The target is a DUF5678 domain-containing protein from Pandoraea.

Target sequence: MSDSNRTSGKDEGSGGQGDDRLDLPKSLTREGHVVWFHEYKKYLGYAWDESAGEIRRAHVSDPEHAIYFETFAEAMVATDRLMGPHVIIRAAKRGDKPRLLR

Starting nanobody (VHH), numbered sequentially along the chain: QVQLVESGGGLVQAGGSLRLSCAASGRTSSIKLFGWFRQAPGKEREIVGAISSTGRSTYYADSVRGRVTISRDYAQNTVYLQMNSLKPEDTAVYYCAAIGGGGLRSIFSTSSYDYWGQGTQVTVSS

Co-folded model of the target and the binder:
């Protein structure tokens, strides 16, 4: 069970087992690593922000619109904790069920 | 109402260069961001890059990074896509698009863009 490092003991809380709390998506649309904001069920993407007048990183709902990083390290440094709790997940090819990475 | 018209497509050999133009007309002051998309046969339309109406913010897709430049001519309300080191994989219909509405909008989503041109064909032969 390699996906429990965020909860290095069993959670005794109301949510059940660790996998359920992450609510991983069923599939991704490309090979690569994406940032998954599990509390929001969203990915890291790029958006036009009219109020700021810039193209910036933002939460996006559709995996087609997520940023896909070549490496775990690139994905890991792509955001900060101010954007919310997140994990890095990976798909080996289009349509694959993503895997949690440490 | 905004109209976008692409031009500059054609046949070019691999390794060559091509500059596409997108002329905007109508209520162009409402445009906030321009995007360039492309669609190869049998594939989904994908972003190539984007530039804000002020020119201060840009995005380029990884597949074209280092080979393309998006720029603006404010006097003529025109956006350019300069493509260099062209590959057969760049063969596609290229579309100009624009965001005119407000809010936070994914630049990758075609539904974010309120206006679209008719497209111009680029064919790269090996």
């Amino acid at each position: 069970m390699s996906d429990s490092n965020r909860t290095s003991g069993k959670d005794e809380g109301s949510g059940g087992q660790g996998d359920d709390r992450l609510d991983l998506p069923k599939s991704l649309t490309r090979e690569g690593h994406v940032v998954w904001f599990h509390e929001y069920k969203k990915y890291l993407g790029y958006a036009w922000d009219e109020s700021a007048g810039e193209i910036r990183r933002a939460h996006v709902s559709d995996p087609e619109h997520a940023i896909y990083f070549e490496t775990f390290a690139e994905a890991m440094v792509a955001t900060d904790r101010l954007m919310g709790p997140h994990v890095i997940i990976r798909a080996a090819k289009r349509g694959d069920k993503p895997r949690l990475l440490r | 109402q905004v109209q976008l018209v692409e031009s500059g497509g054609g046949l070019v050999q691999a390794g060559g260069s091509l500059r596409l133009s997108c002329a905007a007309s109508g209520r162009t002051s409402s445009i906030k961001l321009f995007g360039w998309f492309r669609q190869a046969p049998g594939k989904e339309r994908e972003i190539v890059g984007a530039i804000s109406s002020t020119g201060r913010s840009t995005y380029y897709a990884d597949s074209v990074r280092g080979r393309v430049t998006i720029s603006r001519d404010y006097a003529q309300n025109t956006v350019y896509l300069q493509m260099n080191s062209l590959k057969p994989e760049d063969t596609a219909v290229y579309y100009c698009a624009a965001i005119g509405g407000g809010g936070l909008r994914s630049i990758f989503s075609t539904s974010s863009y309120d206006y679209w041109g008719q497209g111009t064909q680029v064919t790269v032969s090996s």

The structures and binding effects described here all come from prediction, and none has been measured.

The first design carries p.Leu104Arg, in the binder's CDR3. Its predicted annotation is affinity-reducing. Leu104 rests against Ala47 and Asp49 on a strand of the target, whereas arginine only grazes target Ala47, Trp48, Arg57, Ala58 and His59. Binder Ile107 also loses its backbone hydrogen bond to target Tyr46, and binder Lys32 no longer packs against target Glu50. The nearby aspartate might seem to invite a positive charge, but no salt bridge forms. A long, charged side chain apparently gives up a compact fit and unsettles the neighbouring backbone. The starting nanobody remains the current lead.

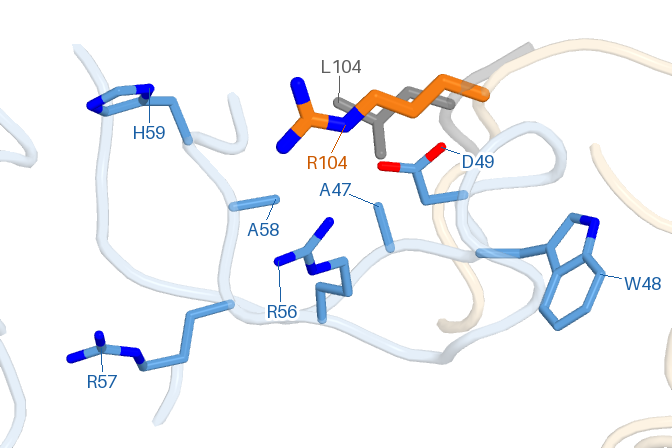
The p.Leu104Arg substitution near target Ala47, Asp49 and Arg57, with the old side chain in gray, the new one in orange and target residues in blue. Dashes in these pictures mark polar contacts in a single prediction; the description keeps to bonds found in a majority of the models.

At the same position, the p.Leu104Ile variant is likely to bind the target less avidly than the current lead. Isoleucine keeps the contact with target Asp49 but loses Ala47, and a new backbone-to-backbone hydrogen bond between binder Gly103 and target Glu50 does not compensate. The two side chains are equally large and similarly hydrophobic, but isoleucine branches closer to the backbone. Together with the arginine result, this suggests that the site selects for the shape of leucine, which is kept.

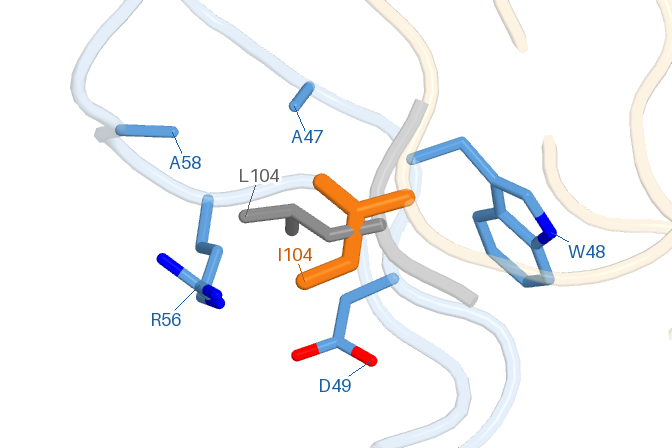
The p.Leu104Ile substitution beside target Ala47, Trp48 and Asp49.

After p.Tyr59Arg, in CDR2, predicted binding of the target remains comparable. Tyr59 lies against target Tyr46 and Ile55. Arginine preserves both contacts and adds a hydrogen bond to Tyr46. Its aliphatic stem can plausibly stand in for the ring, while the new bond may only repay the cost of ordering and partly desolvating a flexible, charged group. The current lead retains tyrosine.

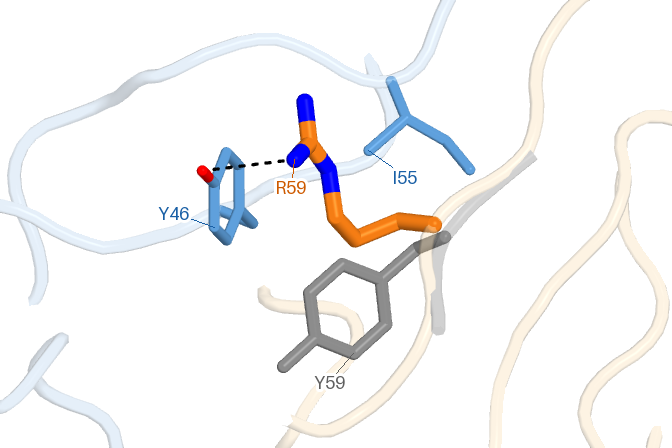
The p.Tyr59Arg substitution with target Tyr46 and Ile55.

The CDR3 substitution p.Arg105Thr is annotated as affinity-reducing in the prediction. Arg105 forms a backbone-to-backbone hydrogen bond with target Trp48, and threonine does the same. Binder Gly102 and Gly103 even gain hydrogen bonds to target Glu50, so the contacts do not explain the decline. Arginine may help to shape the loop, or offer favorable charge near the target's acidic residues. It stays in place.

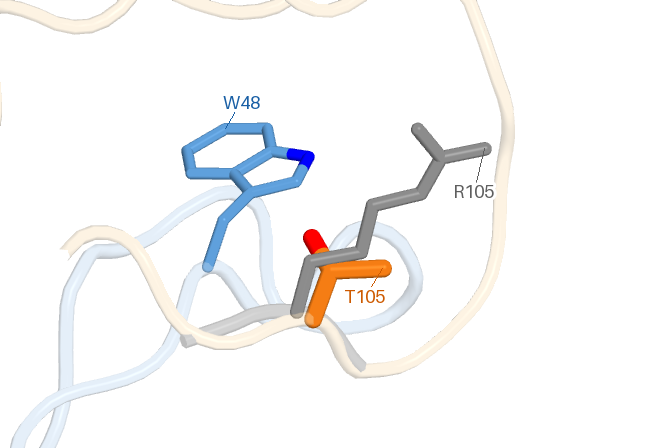
The p.Arg105Thr substitution next to target Trp48.

The p.Leu33Pro variant, altered in CDR1, is expected to bind less avidly than the current lead. Leu33 spans target Trp48 and Ile55, hydrophobic residues on two strands, while proline reaches only Trp48. The effects spread: binder Lys32 loses its salt bridge to target Glu50, binder Tyr59 comes away from Ile55, and CDR2 rearranges around target Glu54, gaining hydrogen bonds through Thr54 and Ser57. These polar gains seem a poor exchange for the lost packing and ion pair, and proline's restricted backbone may add strain. Leucine is retained.

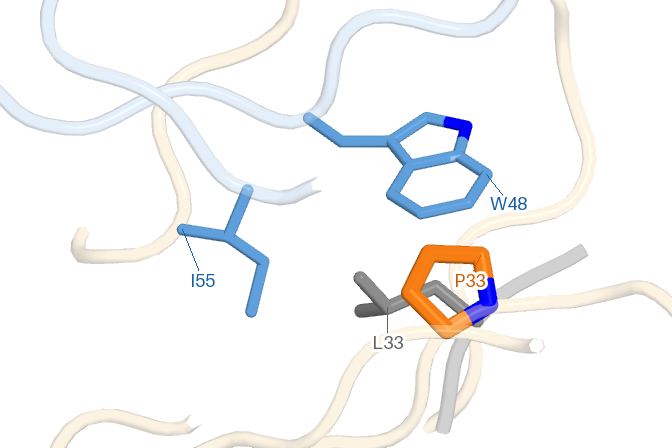
The p.Leu33Pro substitution facing target Trp48 and Ile55.

With p.Ser52Tyr, in CDR2, modelled binding deteriorates sharply. Ser52 sits directly against target Trp48. The tyrosine variant yields no reliable bound arrangement, so its contacts cannot be described. A reasonable inference is that serine fills a tight space beside the indole ring, leaving no room for a second aromatic group, however attractive stacking might appear. The current lead is unchanged.

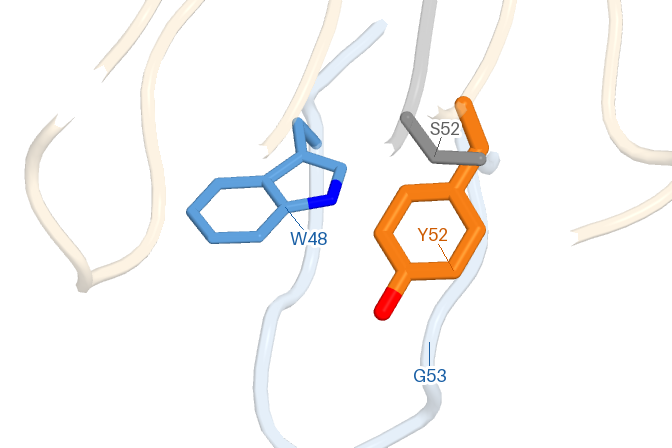
The p.Ser52Tyr substitution near target Trp48 and Gly53.

For p.Gly102Ser, in CDR3, the computed annotation is affinity-neutral. Glycine and serine alike make only glancing contact with Glu50, in a loop of the target. The position seems peripheral enough to accept a small polar side chain, but the hydroxyl finds no partner across the interface. The substitution is not carried forward.

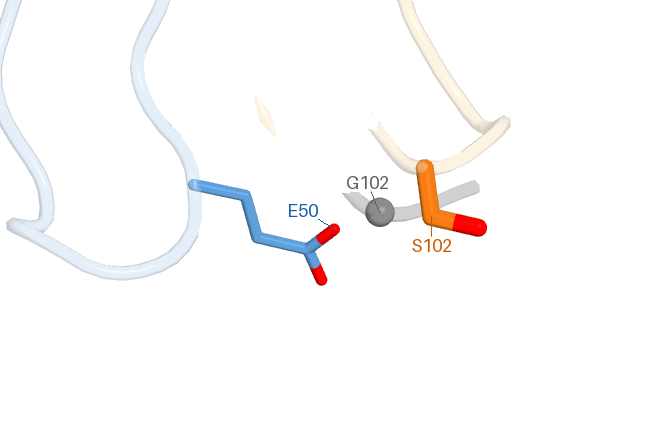
The p.Gly102Ser substitution near target Glu50.

The p.Ser57Arg variant is predicted to bind the target less avidly than the current lead. In CDR2, Ser57 packs against target Glu54 and Ile55 and forms a hydrogen bond to the backbone of Ile55. Arginine keeps the packing but replaces that bond with a salt bridge to Glu54, while binder Gly103 gains a backbone-to-backbone bond with target Glu50. A short hydroxyl fastened to the target's main chain is probably worth more here than a flexible ion pair that must compete with water. Serine is kept.

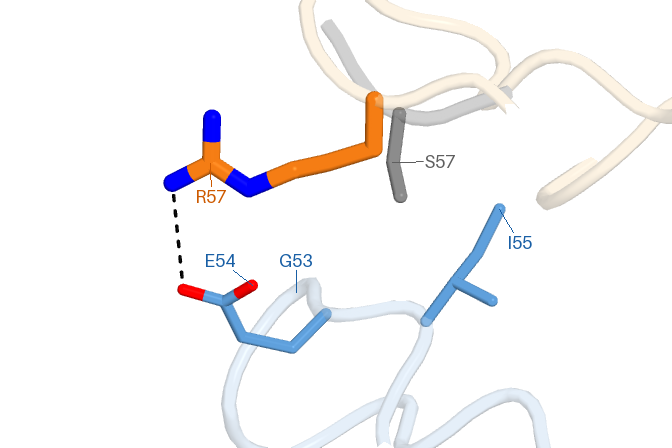
The p.Ser57Arg substitution alongside target Glu54 and Ile55.

Following p.Ser57Ile, computed binding deteriorates severely, and the complex can no longer be modelled with confidence. Isoleucine has no hydroxyl to offer the backbone of target Ile55, and its branched bulk may be harder to steer away from the strand than the flexible chain of arginine. Both replacements point to a need for a small hydrogen-bonding residue, even with a hydrophobic target side chain next door. Ser57 again stays.

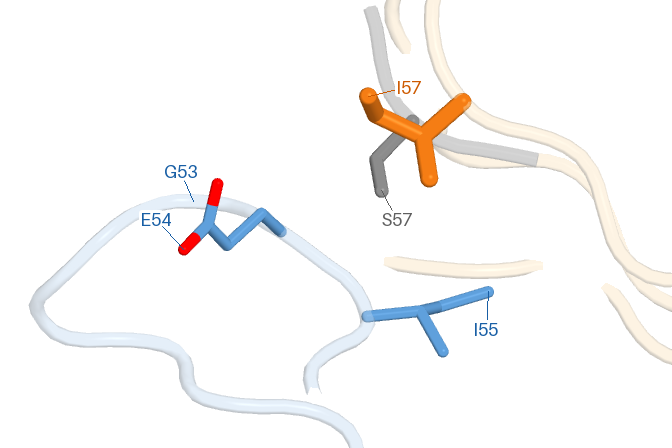
The p.Ser57Ile substitution with target Gly53, Glu54 and Ile55.

The next design introduces p.Phe108Met into CDR3, and its predicted annotation is affinity-enhancing. Phe108 touches both Tyr46 and the helical residue His65 of the target, whereas methionine packs only against His65. At the same time, Glu44 in the binder's framework is no longer close to target Glu64, which removes a like-charge encounter. The slimmer, more flexible side chain may let the binder settle more comfortably against the helix. Relief of repulsion could contribute, although the same encounter also disappears with p.Leu104Arg without a net benefit. This design becomes the current lead, and Met108 is carried forward.

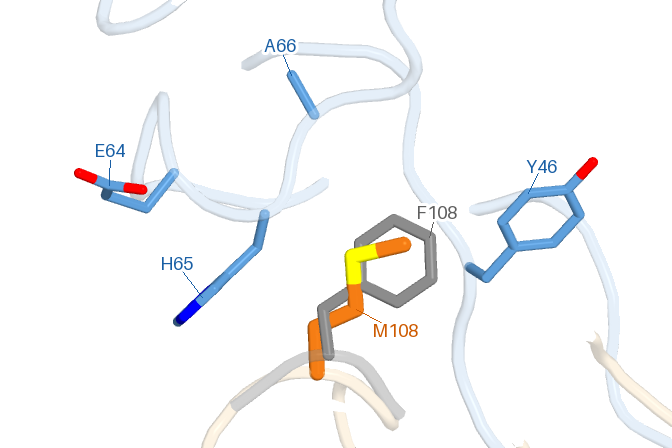
The p.Phe108Met substitution among target Tyr46, Glu64, His65 and Ala66.

On that background, the p.Ile107Met variant is likely to bind far less avidly than the current lead. Ile107, in CDR3, packs against target Tyr46, Ala47, Trp48 and Ile55, and its backbone forms a hydrogen bond with that of Tyr46. Methionine retains only the packing with Tyr46 and Ile55. Binder Lys32 also loses its salt bridge to target Glu50, although binder Gly103 gains a backbone bond to that residue. The compact, branched isoleucine appears to fill a hydrophobic recess while holding the main chain in position for strand-like pairing, which an unbranched chain fails to reproduce. Isoleucine is retained.

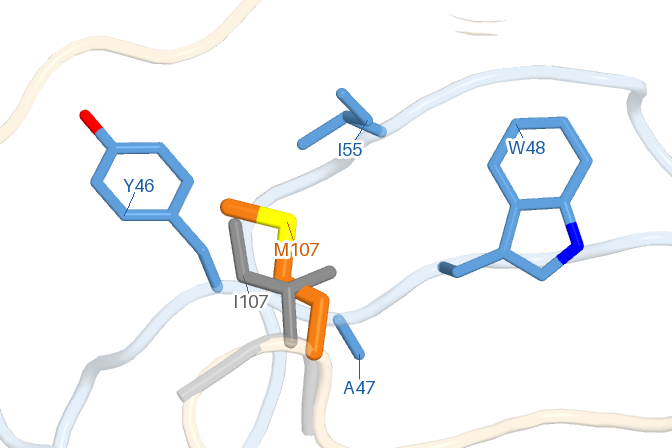
The p.Ile107Met substitution against target Tyr46, Ala47, Trp48 and Ile55.

Predicted binding deteriorates after p.Gly101Tyr, also in CDR3. Gly101 scarcely reaches target Glu50, and tyrosine does no more, so the contacts offer no explanation. Glycine can adopt backbone angles that are unfavorable for other residues, and the loop may rely on that freedom here. The current lead keeps Gly101.

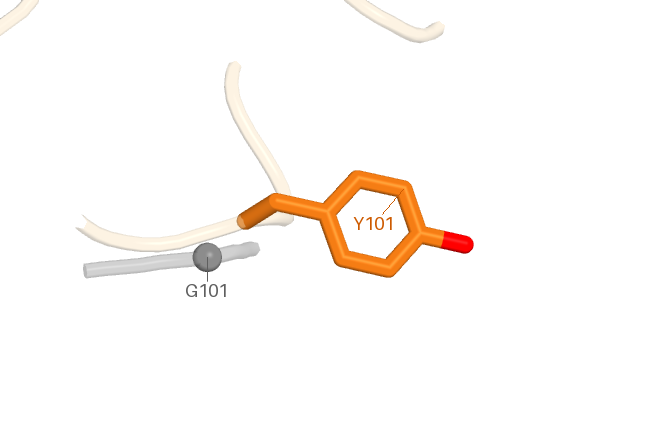
The p.Gly101Tyr substitution, with no target residue close enough to be drawn.

The modelled annotation for p.Ile107Val is affinity-reducing. Valine maintains the backbone hydrogen bond to target Tyr46 and touches the same residues as isoleucine: Tyr46, Ala47, Trp48 and Ile55. Being one methylene smaller, it presumably fills the space less completely. Its penalty is milder than that of methionine, consistent with branching near the backbone preserving the geometry and the full volume of isoleucine completing the fit. Ile107 remains.

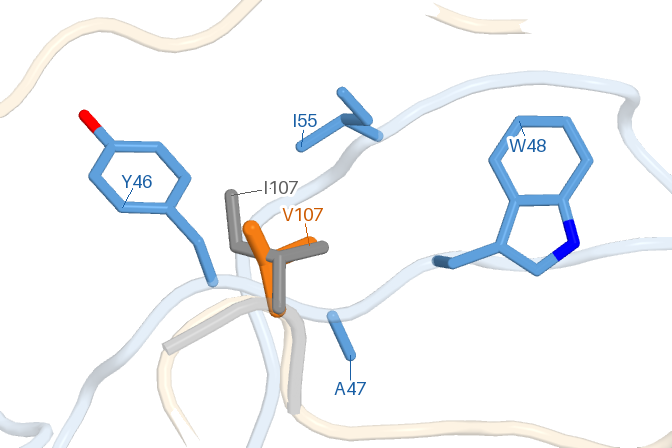
The p.Ile107Val substitution with target Tyr46, Ala47, Trp48 and Ile55.

The p.Ser106Pro variant is expected to bind the target more avidly than the current lead. In CDR3, Ser106 merely brushes target Tyr46, Ala47, Val60 and His65, whereas the proline ring packs against Val60. A polar group with no evident partner thus gives way to a nonpolar contact. Proline also lies between binder Arg105 and Ile107, whose backbones bond to the target strand, and its rigidity may hold this segment in the bound shape. This design becomes the current lead, carrying both Pro106 and Met108.

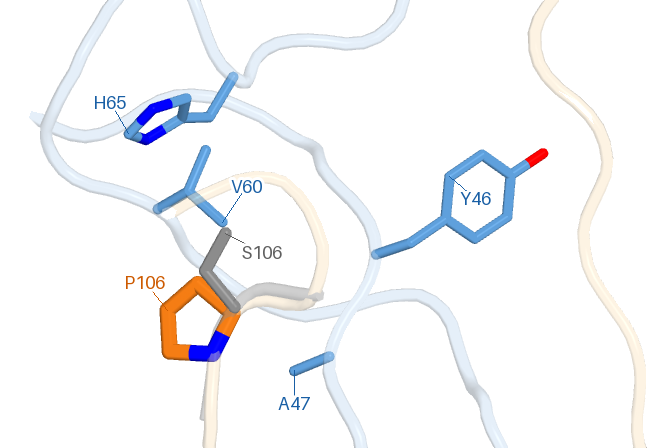
The p.Ser106Pro substitution near target Tyr46, Ala47, Val60 and His65.

With p.Ala50Trp, in CDR2, predicted binding deteriorates greatly. Ala50 is only marginally in contact with target Ile55, and tryptophan packs against both Ile55 and Tyr46. Further contacts appear from binder Asp62 to target Arg30, Gly103 to target Glu50, and Arg105 to target Trp48. However, binder Leu33 and Ser52 both lose their hold on Trp48, and binder Ser57 stops packing against target Glu54. The large ring seems to act as a wedge, making contacts of its own while prising established ones apart. Alanine is kept.

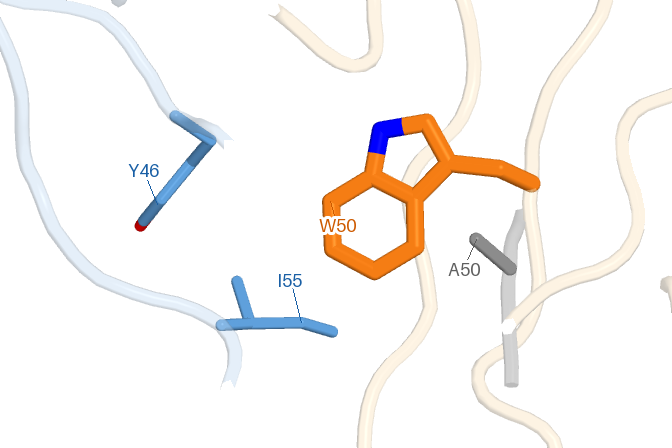
The p.Ala50Trp substitution facing target Tyr46 and Ile55.

The CDR3 substitution p.Ser109Leu receives a predicted annotation of affinity-neutral. Serine and leucine both lie against target His65, and the larger side chain reaches no additional partner. A salt bridge appears elsewhere, between binder Asp62 and target Arg30, without a net effect. Position 109 probably sits at the rim of the interface, where extra hydrophobic surface buries little. The current lead retains serine.

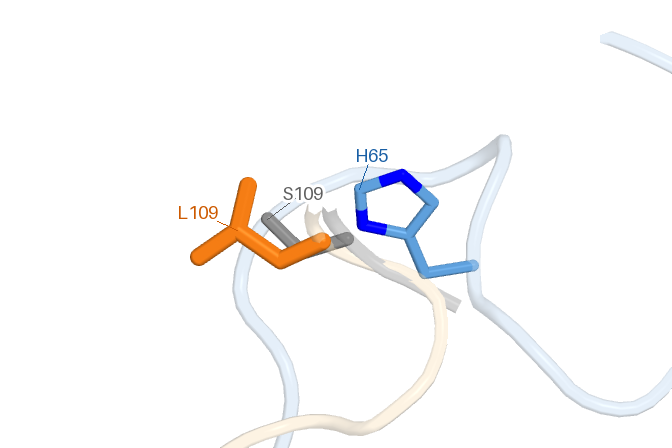
The p.Ser109Leu substitution beside target His65.

The p.Lys32Tyr variant, changed in CDR1, is likely to bind about as well as the current lead. Lys32 packs against target Trp48 and Glu50 and forms a salt bridge with the latter. Tyrosine preserves the packing and offers Glu50 a hydrogen bond instead. Binder Gly103 gains a backbone hydrogen bond to Glu50, while binder Tyr59 loses contact with target Ile55. These exchanges appear to balance, suggesting that a nonpolar body with a hydrogen-bond donor at its tip can serve without a formal charge. Lysine stays.

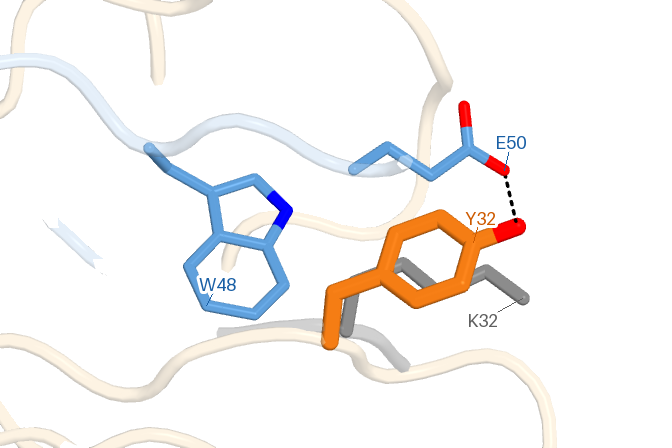
The p.Lys32Tyr substitution with target Trp48 and Glu50.

The best design overall combines p.Ser106Pro and p.Phe108Met. It is predicted to bind far better than the starting nanobody, and its interface is modelled with confidence.

Final sequence: QVQLVESGGGLVQAGGSLRLSCAASGRTSSIKLFGWFRQAPGKEREIVGAISSTGRSTYYADSVRGRVTISRDYAQNTVYLQMNSLKPEDTAVYYCAAIGGGGLRPIMSTSSYDYWGQGTQVTVSS

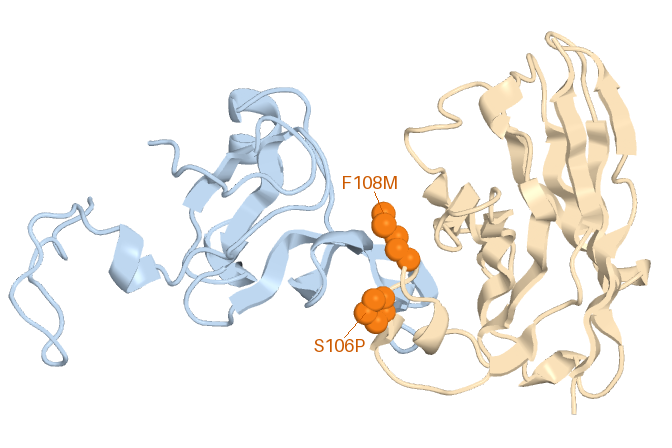
The whole final complex, with the target in pale blue, the binder in pale orange and the side chains that differ from the start as orange spheres.

For this target, the predictions favor a binder that pairs its CDR3 backbone with the strand bearing Tyr46 and Trp48 and closely covers the hydrophobic surface those residues form with Ala47 and Ile55. Binder positions 105 and 107 supply the backbone bonds, with arginine preferred to threonine at 105 and isoleucine to both valine and methionine at 107. Leucine suits position 104, against target Ala47 and Asp49, and position 33, across target Trp48 and Ile55, while binder Ile99 adds to the cover of Trp48. Proline at 106 and methionine at 108 are favored against target Val60 and His65, respectively.

In CDR2, the predictions favor small residues: alanine at 50, serine at 52 beside target Trp48, and serine at 57 to bond with the target backbone. There is more latitude at 32 (lysine or tyrosine), 59 (tyrosine or arginine), 102 (glycine or serine) and 109 (serine or leucine). The changes to avoid are added bulk at 50, 52, 57 or 101, proline at 33, and departures from the side-chain shapes at 104 and 107. An extra hydrogen bond or salt bridge is not in itself a predicted gain, particularly when it comes at the expense of close packing or a bond to the target's main chain.